Nanobody designs against diphthamide biosynthesis protein 3

The target is diphthamide biosynthesis protein 3 from Bilateria, possibly a single domain of it: MNGSTNPCVGQMSIYHDEVEIEDFEYDEENDTYYYPCPCGDRFEISGTELKAGKDAAECPSCSLVVKVIYDIEKFRTEDKIKSEEESHPKSTSSAVVN
The binder is a nanobody, numbered here sequentially along the chain, and its starting sequence is: QVQLVESGGGLVQAGDSLRLSCAASGRTDSVVVMGWFRQAPGKERERVASIMVKFGAPDYADSVKGRFTISRDNAKRTLYLQMNTLKPEDTAVYYCAAWNAKMEYYWGQGTQVTVSS

The two are predicted to dock like this:
Amino acid sequence: MNGSTNPCVGQMSIYHDEVEIEDFEYDEENDTYYYPCPCGDRFEISGTELKAGKDAAECPSCSLVVKVIYDIEKFRTEDKIKSEEESHPKSTSSAVVN
Amino acid sequence: QVQLVESGGGLVQAGDSLRLSCAASGRTDSVVVMGWFRQAPGKERERVASIMVKFGAPDYADSVKGRFTISRDNAKRTLYLQMNTLKPEDTAVYYCAAWNAKMEYYWGQGTQVTVSS
Repeated sequence: MNGSTNPCVGQMSIYHDEVEIEDFEYDEENDTYYYPCPCGDRFEISGTELKAGKDAAECPSCSLVVKVIYDIEKFRTEDKIKSEEESHPKSTSSAVVN
Repeated sequence: QVQLVESGGGLVQAGDSLRLSCAASGRTDSVVVMGWFRQAPGKERERVASIMVKFGAPDYADSVKGRFTISRDNAKRTLYLQMNTLKPEDTAVYYCAAWNAKMEYYWGQGTQVTVSS
């Protein structure tokens, strides 16, 4: 029972395409953010996943992934942060506070 | 809003190549994905190939993988479909499509591709 069992992983780590969370379409009923996938389906990520620190929106129909750009600290203090303006200077630290 | 105009269709023989073009104009800044669809007589319209505008990640229907290549020229706002090793079953009207984050689709008028054996 030793060893990794992860043979079919998406290869999206080589992509640097990033999508701002504000460019996603939000579905309030399901607390889920959507962005169009070229396969004809949508990349999706839930608000719960974003609050947990996930930043990979996955397509349920294919293996494509996009990186979600968002401010996790603002996201954790509000459920919907699309209209709030940020006033902080260029971060007191670029490292994530654990 | 978004206007799409296809060109490059025609009559060719099996094994030939064709290159389709789609010129996009109007309010294209909201477009996230562009693609090619086709519809043969008596069949449903099917997706052939598509590409993310910002990143360029393509996706292909299984029936055309390895034979067709989608590409885009951002400066000219033009989408291409290179179709190699054409078969009679590729005969269809080919449509250019573009859609935004709300999954709202814009369509061209279509261009006929006929592949004779």

The structures and binding effects described here are computed predictions, not experimental measurements.

1. Design 1 carried two mutations in the second binding loop (CDR2), Ser50Asp and Ala57Ser, and ranked far worse in predicted binding than the parent, which here was the starting nanobody. The parent's Ser50 hydrogen-bonded through its side chain to the backbone of the target's Pro38 and rested against that residue, while Ala57 only grazed the target's Tyr15 and Pro38. The mutant complex could not be modelled with confidence, so its new contacts are unknown. Aspartate is larger than serine and charged, which may suit this close contact poorly. The parent stayed unchanged.

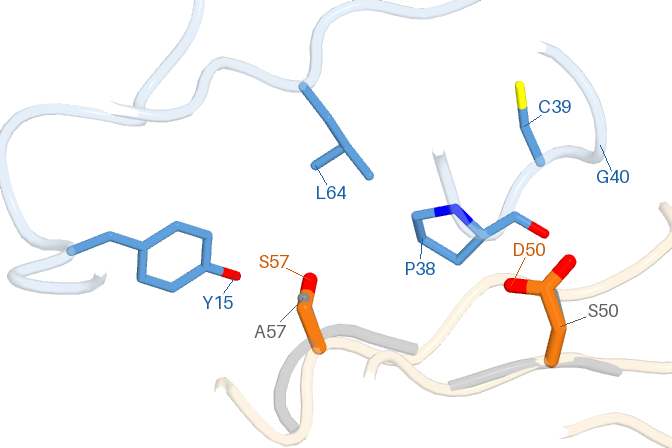
Close-up of Ser50Asp and Ala57Ser, with the old side chains gray, the new ones orange and the target's residues blue, including Tyr15, Pro38 and Cys39; the mutant is laid onto the parent's pose. The close-ups each come from a single predicted structure, whose polar contacts are dashed; the text counts only contacts that most of the models share.

2. Design 2 combined Met52Arg in CDR2 with Trp99Val in the third binding loop (CDR3), and was predicted to diminish binding strongly. In the parent, Met52 lay against the target's Tyr35, Pro38 and Phe43, and Trp99 covered the target's Pro36. No reliable pose emerged for the mutant. A plausible reason is that arginine put a charge where an uncharged side chain had met largely nonpolar residues, though the loss of tryptophan cannot be separated from it. The starting design remained the parent.

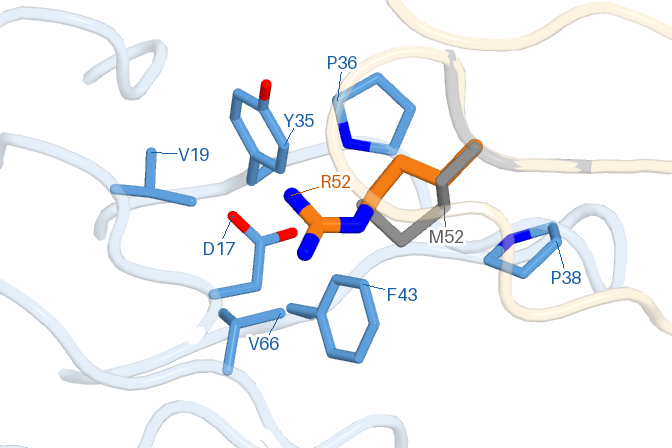
Close-up of Met52Arg near the target's Tyr35, Pro38 and Phe43, with the mutant laid onto the parent's pose.

3. Design 3 paired Val33Leu in the first binding loop (CDR1) with Phe55Tyr in CDR2. It was a far poorer predicted binder than the parent. Leu33 kept valine's contacts with the target's Pro36 and Pro38. Phe55 had touched the target's Tyr15 and Asp17; Tyr55 instead met Asp17, Glu18 and Val19 and hydrogen-bonded to Asp23 and to the backbone of Glu20. The binder's Lys54 also gained a salt bridge with Glu20. The pose had shifted, however, and these apparent gains do not explain the poor ranking. Neither mutation was kept.

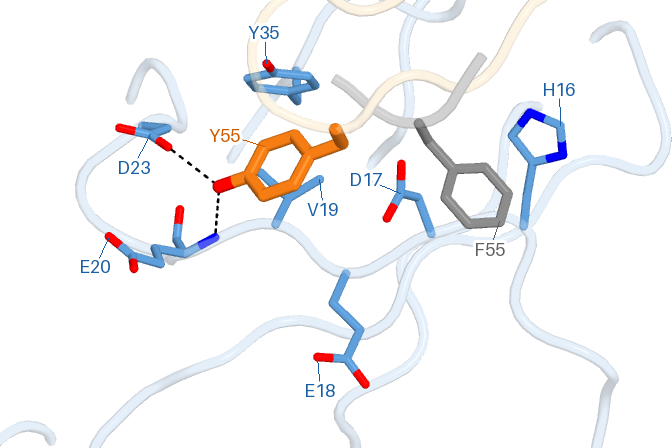
Close-up of Phe55Tyr beside the target's Asp17, Glu18, Val19, Glu20 and Asp23.

4. Design 4 brought together Ile51Ser in CDR2 and Trp99Phe in CDR3, and the pair was expected to hurt binding badly. Ile51 had made only light contact with the target's Pro38, whereas Trp99 had rested on the target's Pro36. The model gave no trustworthy placement for the new side chains. Phenylalanine is aromatic but smaller than tryptophan, so it may have covered Pro36 less well; the change at position 51 could also have contributed. The parent was still the starting design.

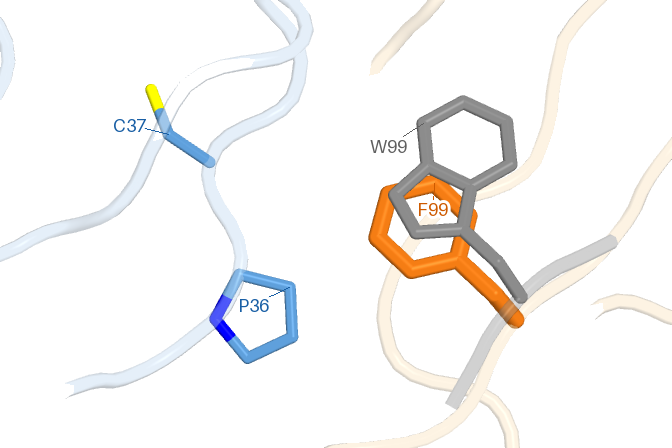
Close-up of Trp99Phe near the target's Pro36 and Cys37.

5. Design 5 carried Phe55Leu and Ala57Asn in CDR2 and Ala101Val in CDR3, and it was a better predicted binder than the parent. Leu55 kept the contact with the target's Asp17 but gave up Tyr15. Asn57 touched His16, Asp17 and Pro38 only lightly. Ala101 had merely brushed the target, while Val101 settled against Phe24, Glu25, Tyr35 and Pro36. Valine's larger nonpolar side chain may have helped there, but the three mutations were not tested apart. Elsewhere, the binder's Asp59 lost its contact with Cys39. All three mutations were carried forward, making this design the new parent.

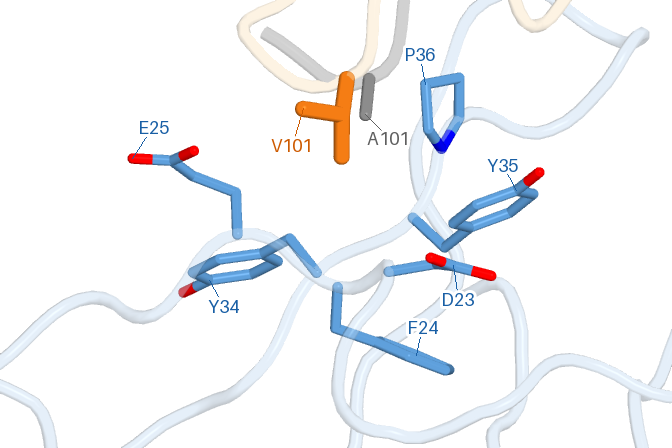
Close-up of Ala101Val beside the target's Phe24, Glu25, Tyr35 and Pro36.

6. Design 6 added Met52Ile in CDR2 and Met103Glu in CDR3 to that new parent, and ranked far worse in predicted binding. Met52 had reached the target's Asp17, Tyr35, Pro38 and Phe43; Ile52 kept only Pro38 and Phe43. At position 103, methionine had touched Pro36 and Arg42, and glutamate kept only Arg42. The shorter reach of isoleucine is one likely contributor, with the change at 103 another. A regained contact between the binder's Asp59 and the target's Cys39 did not make up the difference. The parent was retained.

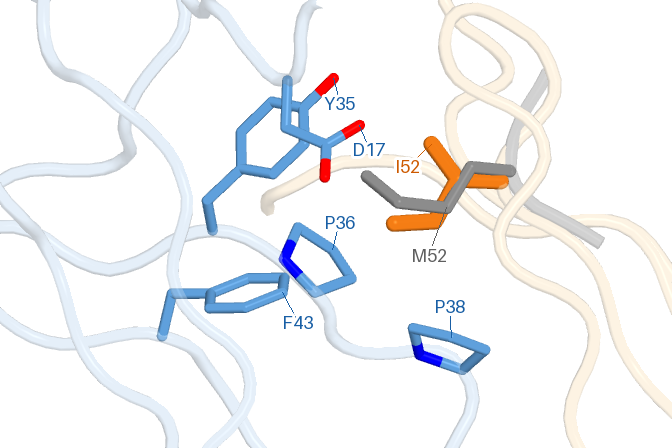
Close-up of Met52Ile near the target's Asp17, Tyr35, Pro38 and Phe43.

7. Design 7 joined Val32Ile in CDR1 to Met103Glu in CDR3, and it ranked worse than the parent in predicted binding. Ile32 rested on the target's Tyr35 and Pro36 just as valine had. Glu103 stayed beside Arg42 but lost methionine's contact with Pro36. Glutamate's charge may be a poor match for the nonpolar proline, even with the oppositely charged Arg42 close by. Both mutations were set aside.

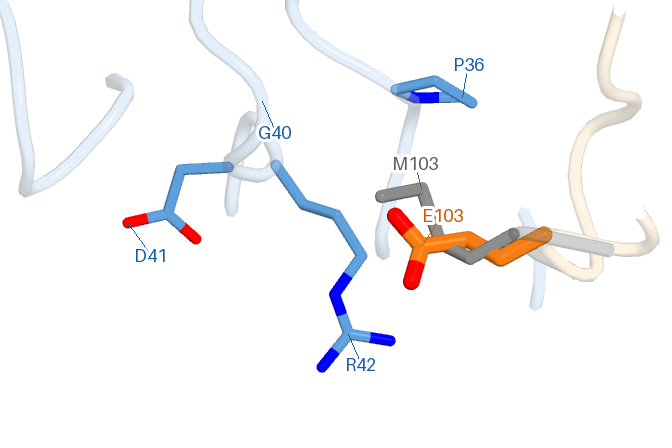
Close-up of Met103Glu near the target's Pro36 and Arg42.

8. Design 8 contained Leu55Tyr in CDR2 and Tyr105His in CDR3, a pair predicted to diminish binding by a large margin. The parent's Leu55 touched only the target's Asp17. Tyr55 reached Asp17, Glu18, Val19, Asp23 and Tyr35, with hydrogen bonds to Asp23 and to the backbone of Glu20. Tyr105 had made slight contact with Gly40, and His105 made no lasting one. The many new contacts at position 55 do not explain the result, and the pair leaves the cause unresolved. The parent from design 5 stood.

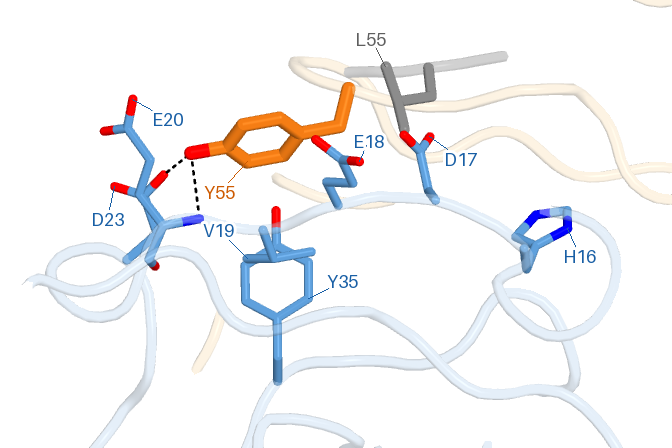
Close-up of Leu55Tyr beside the target's Asp17, Glu18, Val19, Glu20, Asp23 and Tyr35.

9. Design 9 placed Ser50Ile and Asn57Lys together in CDR2, and was a far poorer predicted binder than the parent. Ser50 had hydrogen-bonded to the backbone of the target's Pro38 and lain against that residue; Asn57 had only skimmed His16, Asp17 and Pro38. The prediction did not settle on a dependable pose. Isoleucine's side chain cannot form serine's hydrogen bond, which may account for part of the loss. The parent did not change.

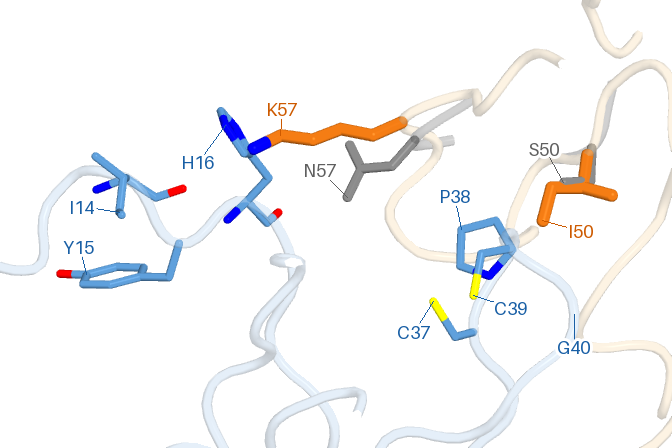
Close-up of Ser50Ile and Asn57Lys near the target's His16, Pro38 and Cys39, with the mutant laid onto the parent's pose.

10. Design 10 introduced Val32Gln and Val33Ser in CDR1 and Leu55Gln in CDR2. Together they were expected to hurt binding severely. In the parent, Val32 lay on the target's Tyr35 and Pro36, Val33 on Pro36 and Pro38, and Leu55 on Asp17. The mutant's own contacts could not be assigned with any confidence. All three changes replaced nonpolar side chains with polar ones, which may have weakened the fit to the proline-rich surface, though their separate effects are unknown. None was adopted.

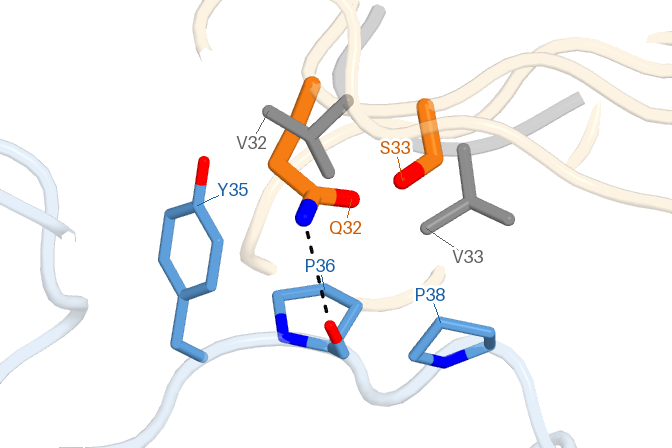
Close-up of Val32Gln and Val33Ser beside the target's Tyr35, Pro36 and Pro38.

11. Design 11 combined Leu55Lys and Asp59Tyr, both in CDR2, and its predicted binding was about the same as the parent's. Lys55 stayed against the target's Asp17, where leucine had been. Asp59 had touched Pro38, and Tyr59 touched both Pro38 and Cys39. Lysine's positive charge may be tolerated beside the negative Asp17, but one mutation could also have offset the other. With no clear gain, the parent was kept as it was.

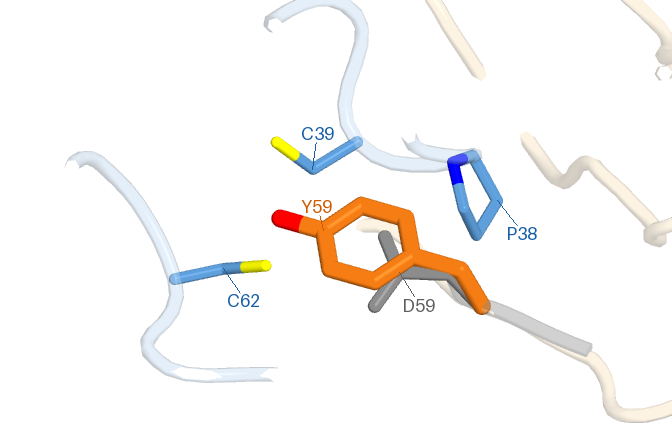
Close-up of Asp59Tyr near the target's Pro38 and Cys39, with the old binder laid onto the new pose.

12. Design 12 brought in Lys54Arg and Leu55Val in CDR2 with Lys102Asn in CDR3, and it ranked far worse in predicted binding. Lys54 had hydrogen-bonded to the backbone of the target's Glu18; Arg54 formed a salt bridge with Asp23 instead. Val55 touched His16 as well as Asp17. Lys102 had rested against Glu25, but Asn102 scarcely met it. Losing a positive charge beside the negative Glu25 may have cost binding, although the three changes cannot be told apart. The parent remained that of design 5.

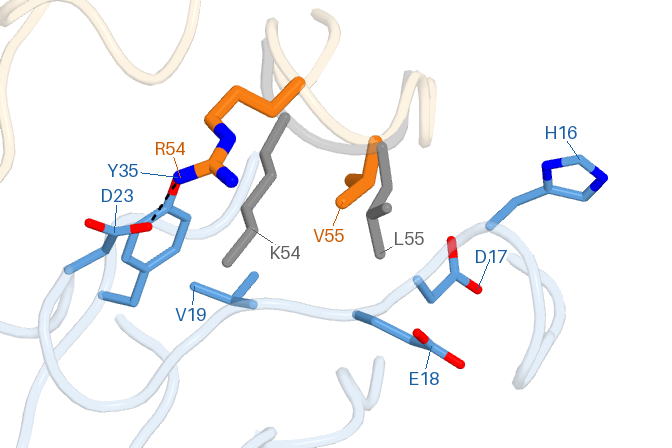
Close-up of Lys54Arg and Leu55Val near the target's His16, Asp17, Glu18 and Asp23, with the old binder laid onto the new pose.

13. Design 13 carried Met52Ile in CDR2 and Asn100Gly and Lys102Ala in CDR3, and was predicted to weaken binding greatly. Ile52 kept only Pro38 of the target residues that methionine had touched, losing Asp17, Tyr35 and Phe43. Gly100 made the same faint contact with Pro36 as asparagine, and Ala102 no longer held a stable contact with the target. The binder's unmutated Trp99 also lost its hold on Pro36. Smaller side chains at 52 and 102 may have left less of the target covered. The design was not carried forward.

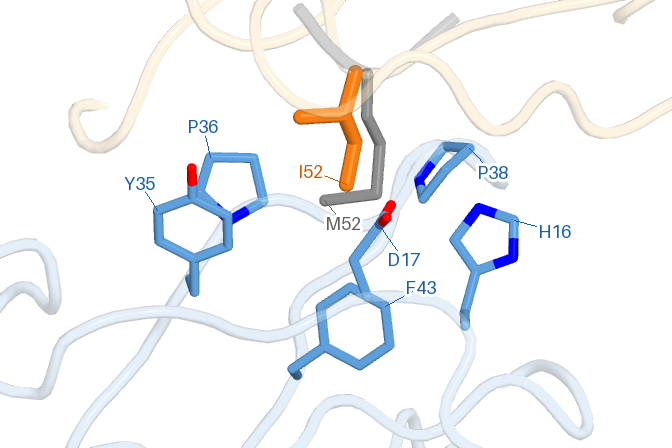
Close-up of Met52Ile near the target's Asp17, Tyr35, Pro38 and Phe43.

14. Design 14 paired Val32Arg in CDR1 with Lys102Asn in CDR3, and was a much poorer predicted binder than the parent. Arg32 still lay against the target's Tyr35 and Pro36, as valine had. Asn102 made only a weak approach to Glu25, where lysine had rested more firmly. As in design 12, the missing positive charge beside Glu25 is a possible cause, but the arginine may share the blame. The parent was left unaltered.

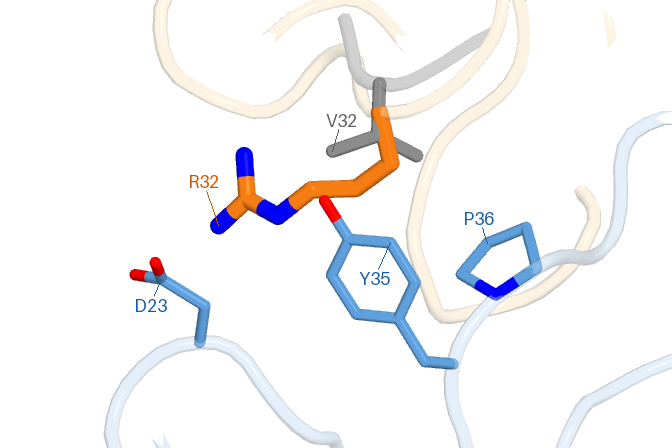
Close-up of Val32Arg beside the target's Tyr35 and Pro36.

15. Design 15 made two changes in CDR2, Lys54Arg and Asp59Tyr, and was predicted to boost binding over the parent. Arg54 gave up lysine's hydrogen bond to the backbone of the target's Glu18 and came only lightly near Asp17. Tyr59 covered both Pro38 and Cys39, where aspartate had touched Pro38 alone. Tyrosine's larger aromatic side chain may have supplied the benefit, but the pair does not prove it. Both mutations were accepted, and the new parent now held Arg54, Leu55, Asn57, Tyr59 and Val101.

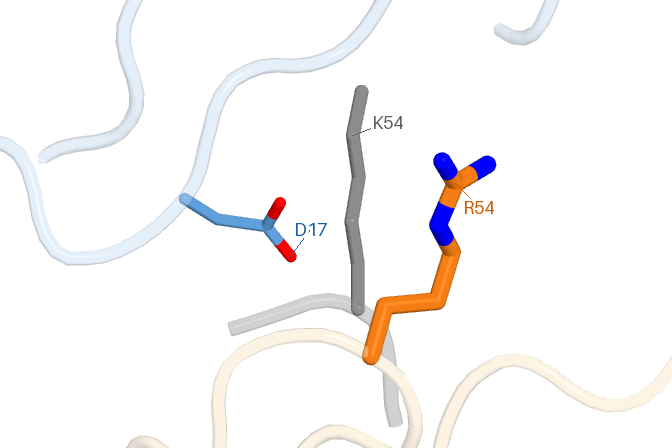
Close-up of Lys54Arg near the target's Asp17, with the old binder laid onto the new pose.

16. Design 16 took Tyr59Leu in CDR2 and Asn100Phe in CDR3, and ranked far below the new parent in predicted binding. Leu59 still touched the target's Pro38 and Cys39, and Phe100 met Pro36 as lightly as asparagine had. The pose moved, though: the binder's Met52 lost Tyr35 and Phe43, and Asn57 lost His16. New contacts also appeared, among them a salt bridge from Arg54 to Asp17. The loss of methionine's nonpolar contacts may have outweighed them. The parent from design 15 was kept.

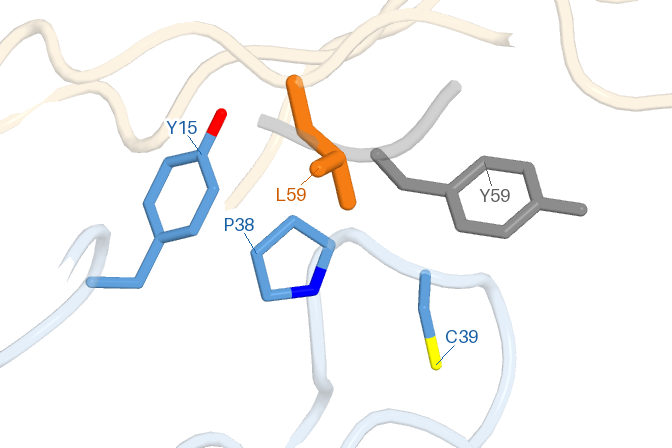
Close-up of Tyr59Leu near the target's Tyr15, Pro38 and Cys39.

17. Design 17 held three CDR2 mutations, Asn57Ala, Pro58Thr and Tyr59Asp, and its predicted binding was essentially level with the parent's. Asn57 had rested on the target's His16, while Ala57 met only Pro38, and faintly. Thr58 kept proline's slight contact with Pro38, and Asp59 kept tyrosine's contacts with Pro38 and Cys39. The binder's Arg47, in the framework, lost its hydrogen bond to the backbone of Cys39. The contacts do not show why these losses carried no overall penalty. The parent was unchanged.

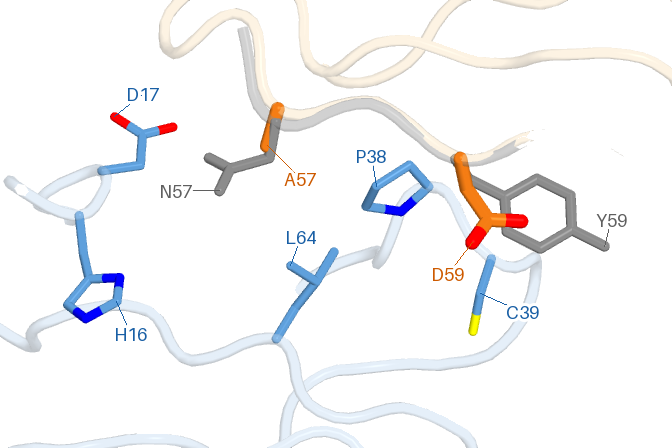
Close-up of Asn57Ala and Tyr59Asp near the target's His16, Pro38 and Cys39.

18. Design 18 joined Leu55Phe and Asn57Ala in CDR2, with no meaningful change in predicted binding. Phe55 touched the target's Asp17, Glu18 and Val19, a wider patch than leucine's Asp17 alone. Ala57 lost the firmer contact with His16 and only skimmed His16 and Pro38. The larger aromatic ring at 55 may have balanced the smaller side chain at 57, but the pair cannot confirm this. The parent kept Leu55 and Asn57.

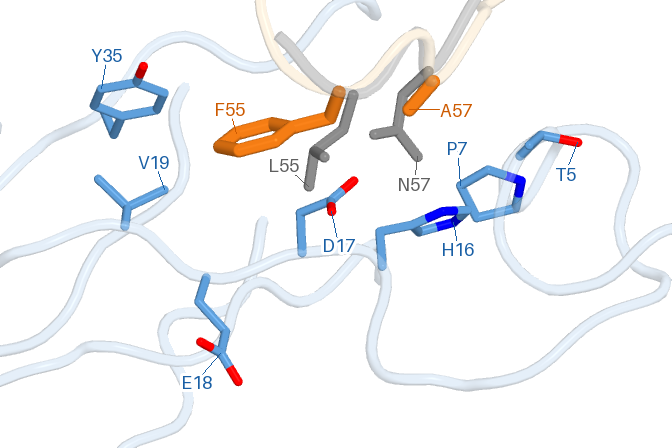
Close-up of Leu55Phe and Asn57Ala near the target's His16, Asp17, Glu18 and Val19.

19. Design 19 combined Val32Ile in CDR1 with Pro58Thr in CDR2, and it ranked better than the parent in predicted binding. Ile32 lay against the target's Tyr35 and Pro36, the same residues valine had met. Thr58 touched Pro38 as slightly as proline had, and the binder's Asn57 lost its contact with His16. Isoleucine is a little larger than valine and equally nonpolar, which may have improved the fit, though threonine's share is unknown. Both mutations were adopted.

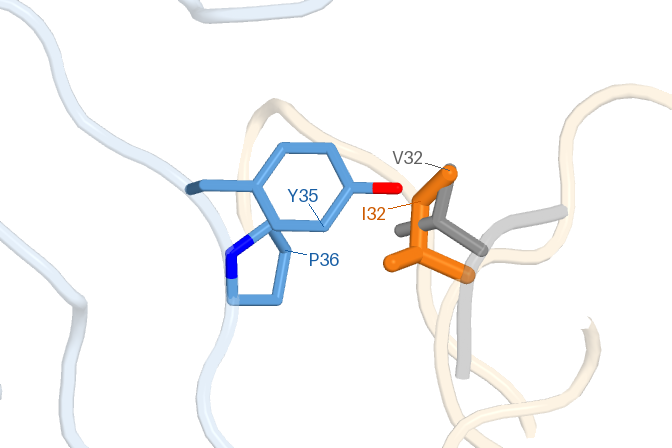
Close-up of Val32Ile beside the target's Tyr35 and Pro36.

Design 19 was the best overall, and was predicted to bind far better than the starting nanobody. It differs from it by Val32Ile, Lys54Arg, Phe55Leu, Ala57Asn, Pro58Thr, Asp59Tyr and Ala101Val. Its sequence is: QVQLVESGGGLVQAGDSLRLSCAASGRTDSVIVMGWFRQAPGKERERVASIMVRLGNTYYADSVKGRFTISRDNAKRTLYLQMNTLKPEDTAVYYCAAWNVKMEYYWGQGTQVTVSS

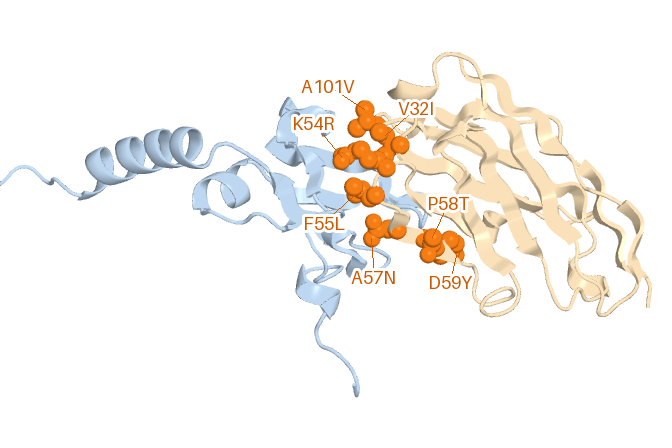
The whole final complex, with the target pale blue, the binder pale orange and the side chains that differ from the start shown as orange spheres.

What this target wants, according to the predictions, is first a nonpolar surface over its Tyr35, Pro36, Pro38 and Phe43. The binder's positions 32, 33, 52, 99 and 103 carry much of it. They favor isoleucine or valine at 32, valine at 33, methionine at 52 and 103, and tryptophan at 99. Polar or charged replacements at 32, 52 and 103 appeared only in designs that ranked worse, and so did the smaller side chains tried at 99 and isoleucine at 52. Each came with other mutations, so these are strong hints and not isolated effects. Valine at 101 belongs to the same picture, but its benefit was never separated from its companions.

Two positions ask for something more specific. Serine at 50 is small and hydrogen-bonds to the backbone of Pro38; aspartate and isoleucine there both belonged to much poorer designs. Lysine at 102 sits beside the negative Glu25 and forms a salt bridge with it in the final model, and every design that replaced it with asparagine or alanine fell far behind.

The rest of CDR2 is more forgiving, within limits. Position 55, beside Asp17, favors leucine, with phenylalanine and lysine holding level in combination; tyrosine is best avoided despite its added hydrogen bonds, and valine and glutamine also fared badly in company. Tyrosine at 59 looks favorable against Pro38 and Cys39, yet aspartate was tolerated in one combination. At 57, asparagine and alanine both seem acceptable, while arginine at 54 and threonine at 58 are supported only as parts of successful pairs. The broader lesson is that extra contacts did not guarantee a better prediction: keeping the nonpolar core, Ser50 and Lys102 is the safer guide.